# Fitting a nanobody to a hydrophobic patch on a DNA-binding protein

A phenylalanine near the C-terminus of the target, a DNA-binding protein, pushes its ring into a cluster of nonpolar nanobody side chains. Leucines and a tryptophan extend this greasy patch, and polar residues border it. Every structure here is computed, and the effect of each replacement is judged from a prediction of the interface, with nothing measured.

Target: MAVTNDELREEFSELGVQILDEVGDLKDKLDQKHHVWKRAEKVAEHFDVSLGSVKSWKRQGLITGYKHDKIVIYDITAIERELFQVTK

Starting nanobody: QVQLQESGGGLVQAGGSLRLSCVASGRSLEDDYDVWFRQAPGKERKFVAAIYGEEPTIAESVKGRFTISRDNAKNTVHLQMNSLKPEDTAVYYCHSLDMETKEHYWGKGTQVTVSS

Folding the sequences together gives this model.
């Protein structure tokens, strides 16, 4: 019982299609999600600032915190675009 | 009409200091969110320091070595860079955000090169 070259090529092609489909799905999810939500500690890590700096930004009205359940989360994508004009 | 012009960059040996200046014309920086960014070759642009009102923010990676200030009489923002390291080598950009209109203004950048 031997696997032919044609059978290997067909299986490899099918795997390639699956990978391309999964990559396409990830790109669609990234395009649909224009926002990345994180708590203040992760915001601080992302921008290389202290937690106190993130709290100061909120107090100064430079960024907006949104209450979700018992925590406050921040939209990193909006901060990058609106406060720093980071282009991707 | 609004222009930001950086100056003070150059070549410096590790451990040295540089003072960058960003002079604005066409608007006052006093009420803006003013930021220094840097971009090393092949890397994404990174936050370095900001000043809003009288409150500075310094990136943790340069805290203790860099300070930011604004001279409202000269409409200038400064970045004092001490104890420079080769990893500080980058183009440094001045940026200003008008908090009322949300317009962004950028300088053309100034090269800082720190040699071993």
């Amino acid at each position: 019982m031997a696997v032919t070259n044609d059978e290997l090529r067909e299986e490899f092609s099918e795997l390639g299609v699956q990978i391309l489909d999964e990559v396409g799905d990830l790109k669609d999810k990234l395009d649909q999600k224009h926002h990345v939500w994180k708590r203040a500690e992760k915001v601080a890590e992302h921008f290389d600032v202290s937690l106190g700096s993130v709290k100061s930004w909120k107090r100064q009205g430079l960024i907006t915190g949104y209450k979700h359940d018992k925590i406050v989360i921040y939209d990193i994508t909006a901060i990058e675009r609106e406060l720093f004009q980071v282009t991707k | 009409q609004v222009q930001l012009q950086e100056s003070g960059g150059g070549l410096v040996q590790a451990g040295g200091s540089l003072r960058l200046s960003c002079v604005a014309s066409g608007r006052s920086l006093e009420d803006d969110y003013d930021v220094w960014f840097r971009q090393a070759p092949g890397k994404e642009r990174k936050f370095v320091a900001a000043i809003y009102g009288e409150e500075p923010t310094i990136a943790e990676s340069v805290k203790g070595r860099f300070t930011i200030s604004r001279d409202n009489a000269k409409n200038t923002v400064h970045l004092q860079m001490n104890s420079l390291k080769p990893e500080d080598t980058a183009v440094y950009y001045c940026h200003s955000l008008d908090m009322e209109t949300k317009e962004h203004y950028w300088g053309k950048g100034t090269q800082v090169t720190v040699s071993s």

Numbering runs sequentially along each chain, without an antibody scheme, making that phenylalanine target F84. Each candidate is built on the incumbent, the best design so far.

## Y33R + L97Y

Binder Y33, in CDR1, lies against target L62, L83 and F84, while L97, in CDR3, touches target L83. With arginine and tyrosine there, computed binding goes down sharply. No reliable pose emerges. Charge on the greasy patch or crowding at 97 could be responsible.

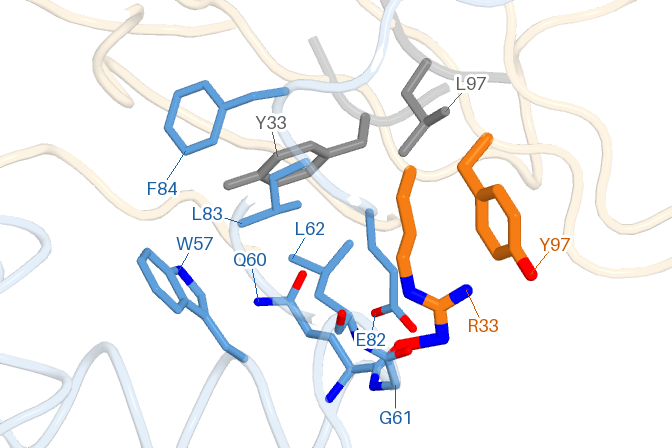
Y33R + L97Y near target L62, L83 and F84, with old side chains gray, new ones orange and target residues blue. The close-ups each come from a single predicted structure, whose polar contacts are dashed; the text counts only contacts that most of the models share.

## H104N

H104, in CDR3, hydrogen-bonds to the backbone of target E82 and rests against target Q85. Asparagine is predicted to be deleterious. The pose becomes uncertain, but the shorter side chain may fail to reach that backbone.

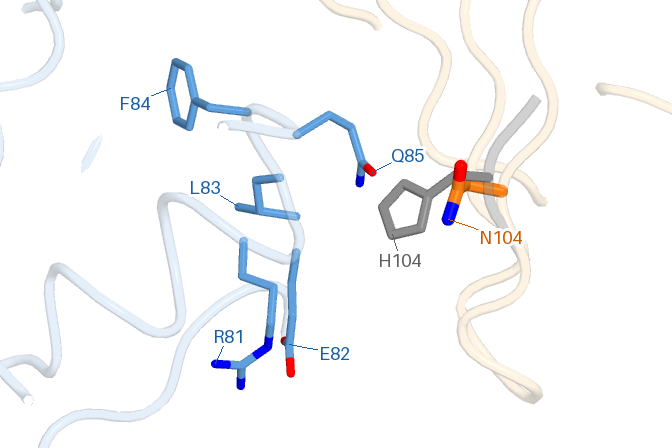
H104N beside target E82 and Q85.

## Y52K

Lysine replaces a CDR2 tyrosine that leans on target Q60 and L62. The modelled interaction is about as strong as before, and the incumbent stays. K52 keeps only target L62. Binder Y33 gains a hydrogen bond to target W57 as binder T57 loses its own, and binder E55 loses its bond to target Q60. Lysine's methylenes probably stand in for part of the ring.

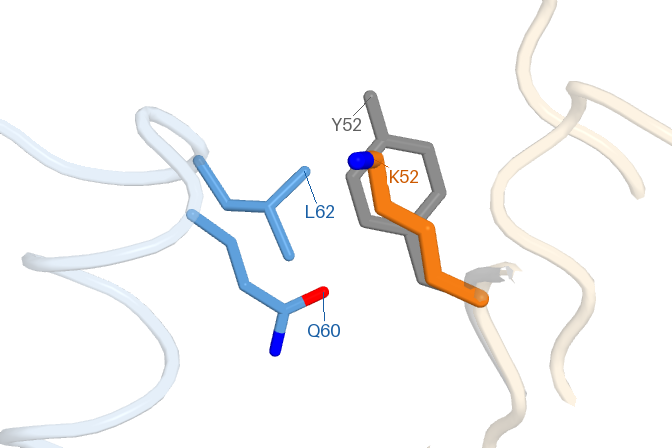
Y52K beside target Q60 and L62.

## A59Y

The small A59, in CDR2, sits against target D48. The tyrosine candidate is expected to be a weaker binder. It cannot be placed with confidence, perhaps because the ring crowds the spot where binder E60 and S61 hydrogen-bond to that aspartate.

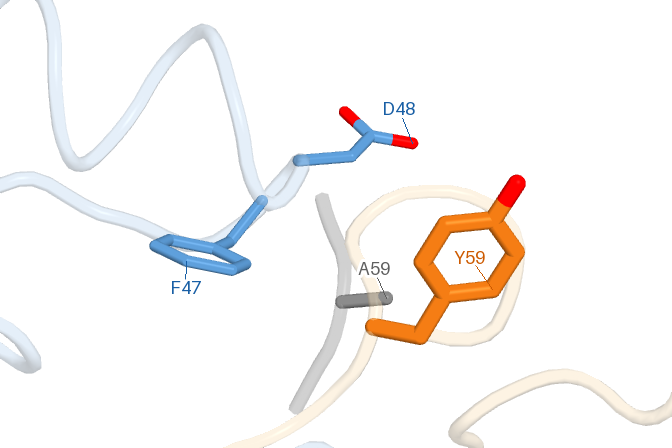
A59Y beside target F47 and D48.

## Y33Q + T57V

Y33 covers the hydrophobic patch, and T57, in CDR2, touches target V49 and W57, hydrogen-bonding to the latter. Glutamine and valine together make the modelled interaction much weaker. No dependable contacts can be read. Valine lacks threonine's hydroxyl and glutamine brings an amide to a nonpolar surface, so either might cost.

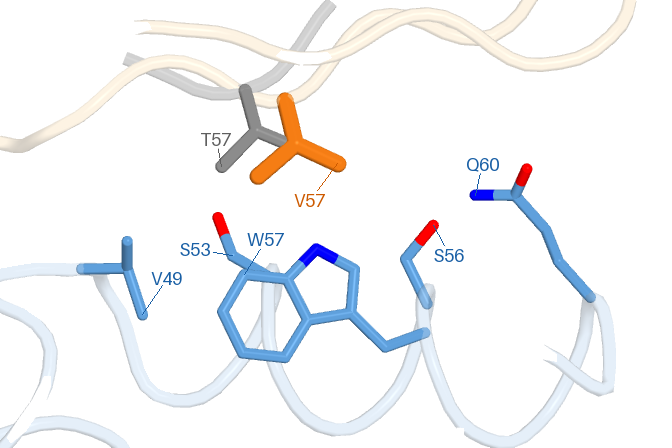
T57V near target V49 and W57.

## T57D + L97F

Aspartate replaces the threonine bonded to target W57, and phenylalanine the leucine on target L83. The pair is expected to reduce affinity. With the pose unresolved, a partly buried carboxylate and an oversized ring both remain plausible causes.

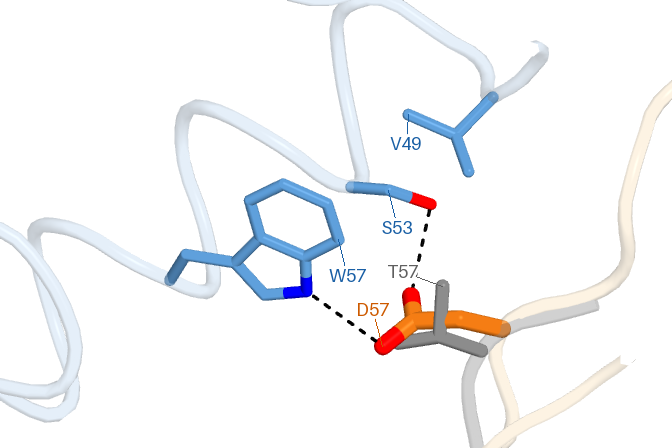
T57D near target V49, S53 and W57.

## Y33V

Valine takes over from the tyrosine spanning target L62, L83 and F84. Computed binding goes up greatly, and this candidate becomes the incumbent. V33 keeps both leucines but gives up the phenylalanine. Target Q60 gains a hydrogen bond from the backbone of binder Y52 and packing from binder E55. The patch probably prefers a wholly nonpolar side chain, and CDR2 may settle better as a result.

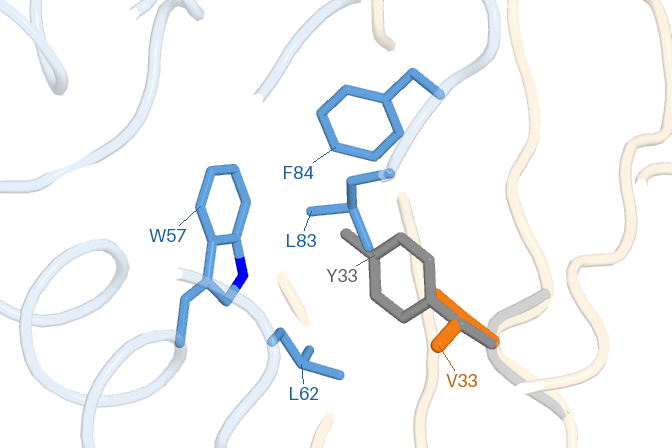
Y33V among target W57, L62, L83 and F84.

## Y52F + L97I

Y52 now bonds through its backbone to target Q60 while touching target Q60 and L62; L97 still meets target L83. Phenylalanine and isoleucine together are predicted to be strongly deleterious. The complex has no convincing arrangement, leaving the lost hydroxyl and the altered branching as unseparated suspects.

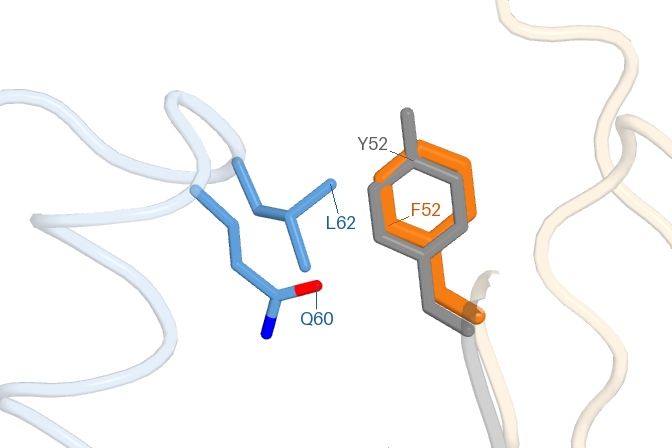
Y52F beside target Q60 and L62.

## H95Y

H95, at the base of CDR3, contacts target F84. With tyrosine, the modelled interaction gets far weaker. Y95 actually touches more, reaching target L83, F84 and Q85 and bonding to the leucine's backbone. But binder V33 loses target L83, and binder Y52 and W106 lose their hydrogen bonds to target Q60 and Q85, respectively. The larger ring seems to lever the rest of the interface out of place.

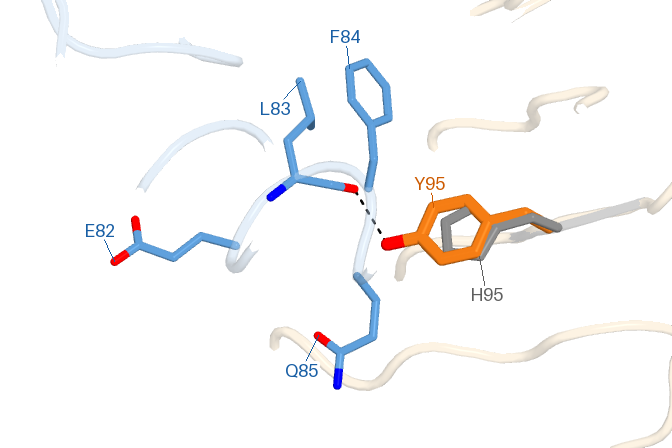
H95Y beside target L83, F84 and Q85.

## Y52F

This replacement removes only the hydroxyl from the tyrosine on target Q60 and L62. Computed binding goes down. F52 still touches both, but its backbone bond to target Q60 is gone, presumably an indirect effect. Since lysine is tolerated in the starting design, the position may favor a nonpolar body with a hydrogen-bond donor at its tip.

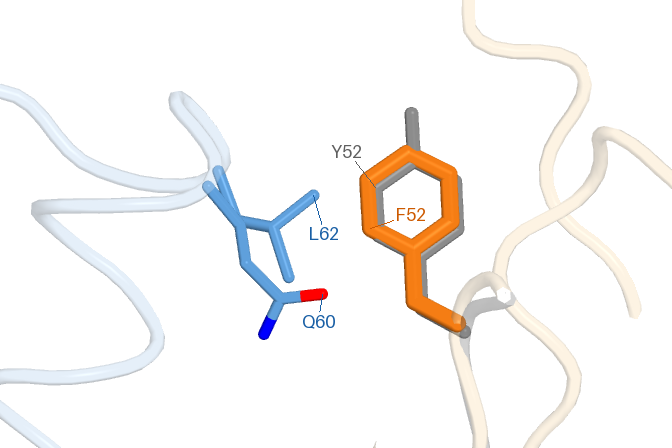
Y52F with target Q60 and L62.

## V33P + L97V

V33 rests on target L62 and L83, sharing the latter with binder L97. The candidate with proline and valine is expected to be a much weaker binder. P33 retains only target L62, and V97 merely grazes target E82 and L83. Binder H104 and W106 pick up packing on target L83 and Q85, respectively, while binder Y52 loses its backbone bond. Poorer coverage of target L83 is a likely cause, and proline may also distort CDR1.

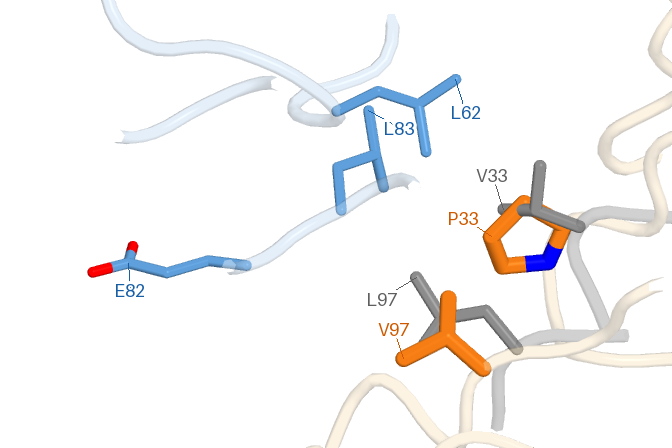
V33P + L97V near target L62, E82 and L83.

## Y52D + A59E

Acids replace Y52, on target Q60 and L62, and A59, which now only brushes target D48. Together they are expected to reduce affinity severely. No trustworthy pose results. Aspartate would cover the leucine poorly, and glutamate could repel target D48.

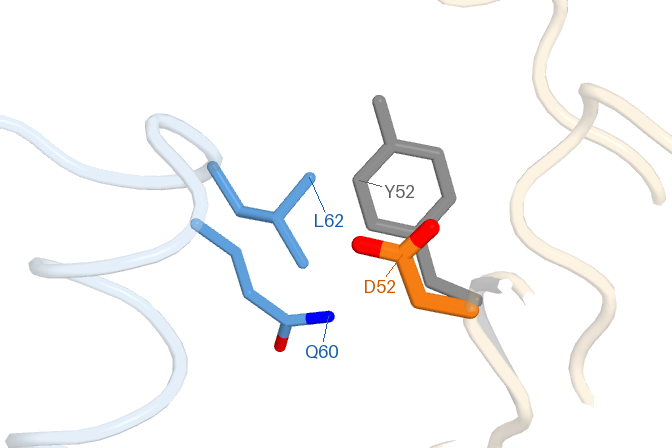
Y52D near target Q60 and L62, with the variant laid onto the earlier design's pose.

## Y52F + I58L

The tyrosine on target Q60 and L62 becomes phenylalanine, and I58, a CDR2 residue skimming target D48 and V49, becomes leucine. Computed binding falls steeply. F52 again loses the backbone bond, while L58 stays just as peripheral. The drop exceeds that of Y52F alone, suggesting a cost from I58L that the contacts do not explain.

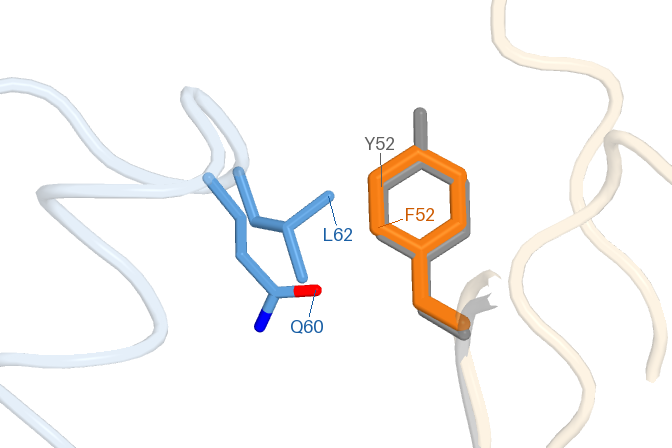
Y52F next to target Q60 and L62.

## V35R + A59G

V35, in CDR1, presses on target F84, and A59 lies at the fringe of target D48. Arginine and glycine here are predicted to be highly deleterious. The binder's placement is uncertain. A long, charged side chain probably fits badly against the phenylalanine, though glycine could also loosen CDR2.

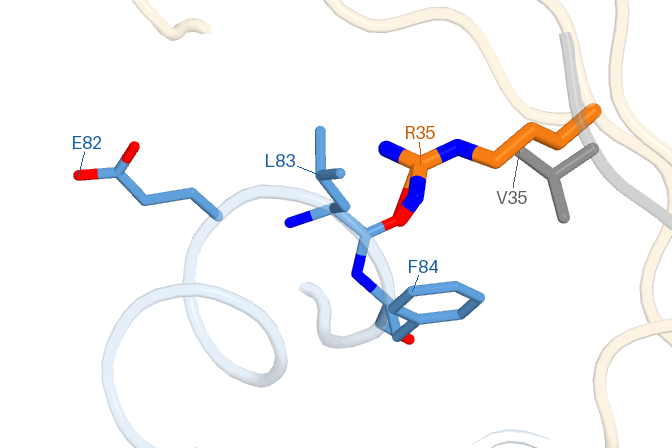
V35R near target E82, L83 and F84.

## V33F + V35T

Both replacements are in CDR1, where V33 touches target L62 and L83 and V35 touches target F84. The modelled interaction gets stronger, and the pair is carried forward in a new incumbent. F33 holds both leucines and reaches target F84, which binder T35 also contacts. Target Q60 loses its backbone bond from binder Y52 and its packing with binder E55. Phenylalanine plausibly offers tyrosine's reach without a hydroxyl to bury, although neither replacement is tested alone.

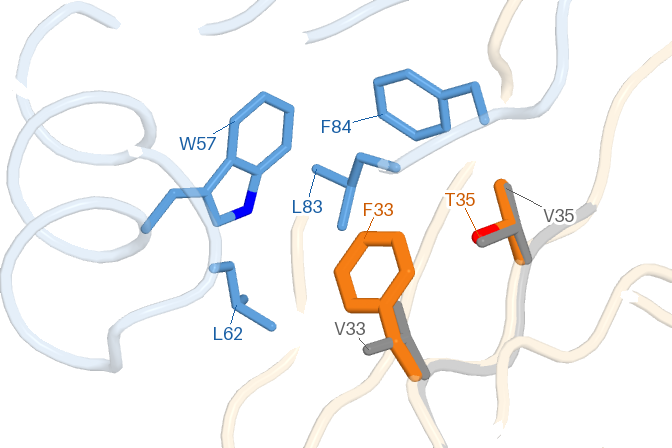
V33F + V35T among target W57, L62, L83 and F84.

## E30K + G53L

Neither E30, in CDR1, nor G53, in CDR2, has a lasting contact with the target. Lysine and leucine are predicted to be neutral, so the incumbent stands. Binder E55 regains a hydrogen bond to target Q60, but neither new side chain engages, which probably explains the indifference.

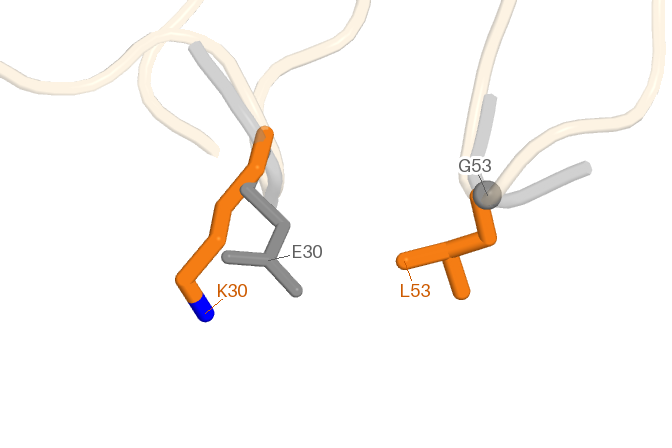
E30K + G53L, with no target residue close enough to draw.

## G53L

Leucine alone replaces the same noncontacting glycine. Computed binding is essentially unchanged, and the replacement is not kept. L53 finds no steady partner, and the bond from binder E55 to target Q60 reappears, apparently adding little.

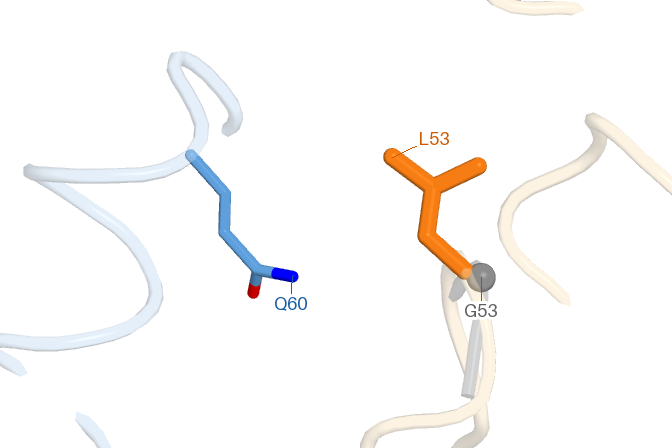
G53L near target Q60.

## Y33F + V35T and what the target wants

The best design overall carries Y33F + V35T, reached by way of Y33V. It is expected to be a much stronger binder than the start, with moderate confidence in its modelled interface.

Final nanobody: QVQLQESGGGLVQAGGSLRLSCVASGRSLEDDFDTWFRQAPGKERKFVAAIYGEEPTIAESVKGRFTISRDNAKNTVHLQMNSLKPEDTAVYYCHSLDMETKEHYWGKGTQVTVSS

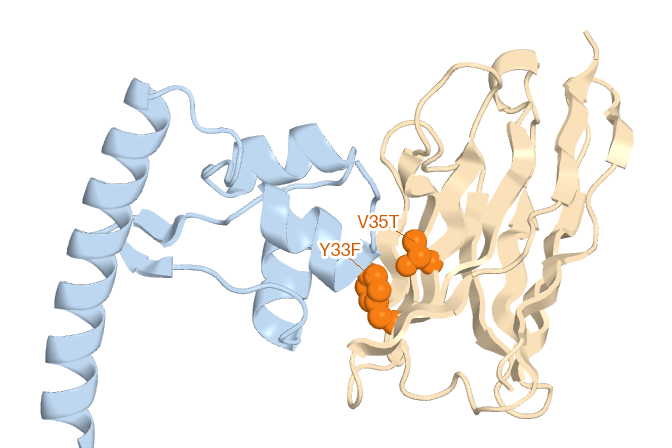
The whole final complex, target pale blue and binder pale orange, with the side chains from Y33F + V35T as orange spheres.

The predictions favor a largely nonpolar cover over target L62, L83 and F84. Binder position 33 does well with valine, and best with phenylalanine alongside T35. Small, uncharged valine or threonine suits position 35, which surrounds target F84 together with binder F37, F47 and H95. Binder L97 and M99 cover target L83 and L62, respectively. Leucine looks the safest choice at 97, though it is only ever replaced in pairs.

Around the rim, the predictions favor keeping binder Y52 against target Q60 and L62, a small residue at binder 59, and binder H104 bonded to the backbone of target E82. Binder T57, also replaced only in pairs, keeps its bond to target W57. Other polar contacts persist untested: binder E55 with target S56 and R59, binder E60 and S61 with target D48, and binder W106 with target Q85.

On the binder, the predictions argue against tyrosine's bulk at 59 or 95, phenylalanine at 52 and asparagine at 104. Less directly, they disfavor arginine at 33 or 35, glutamine or proline at 33, leucine at 58, and acids at 52, 57 or 59. Extra contacts at one position can still accompany weaker computed binding when others are lost around them.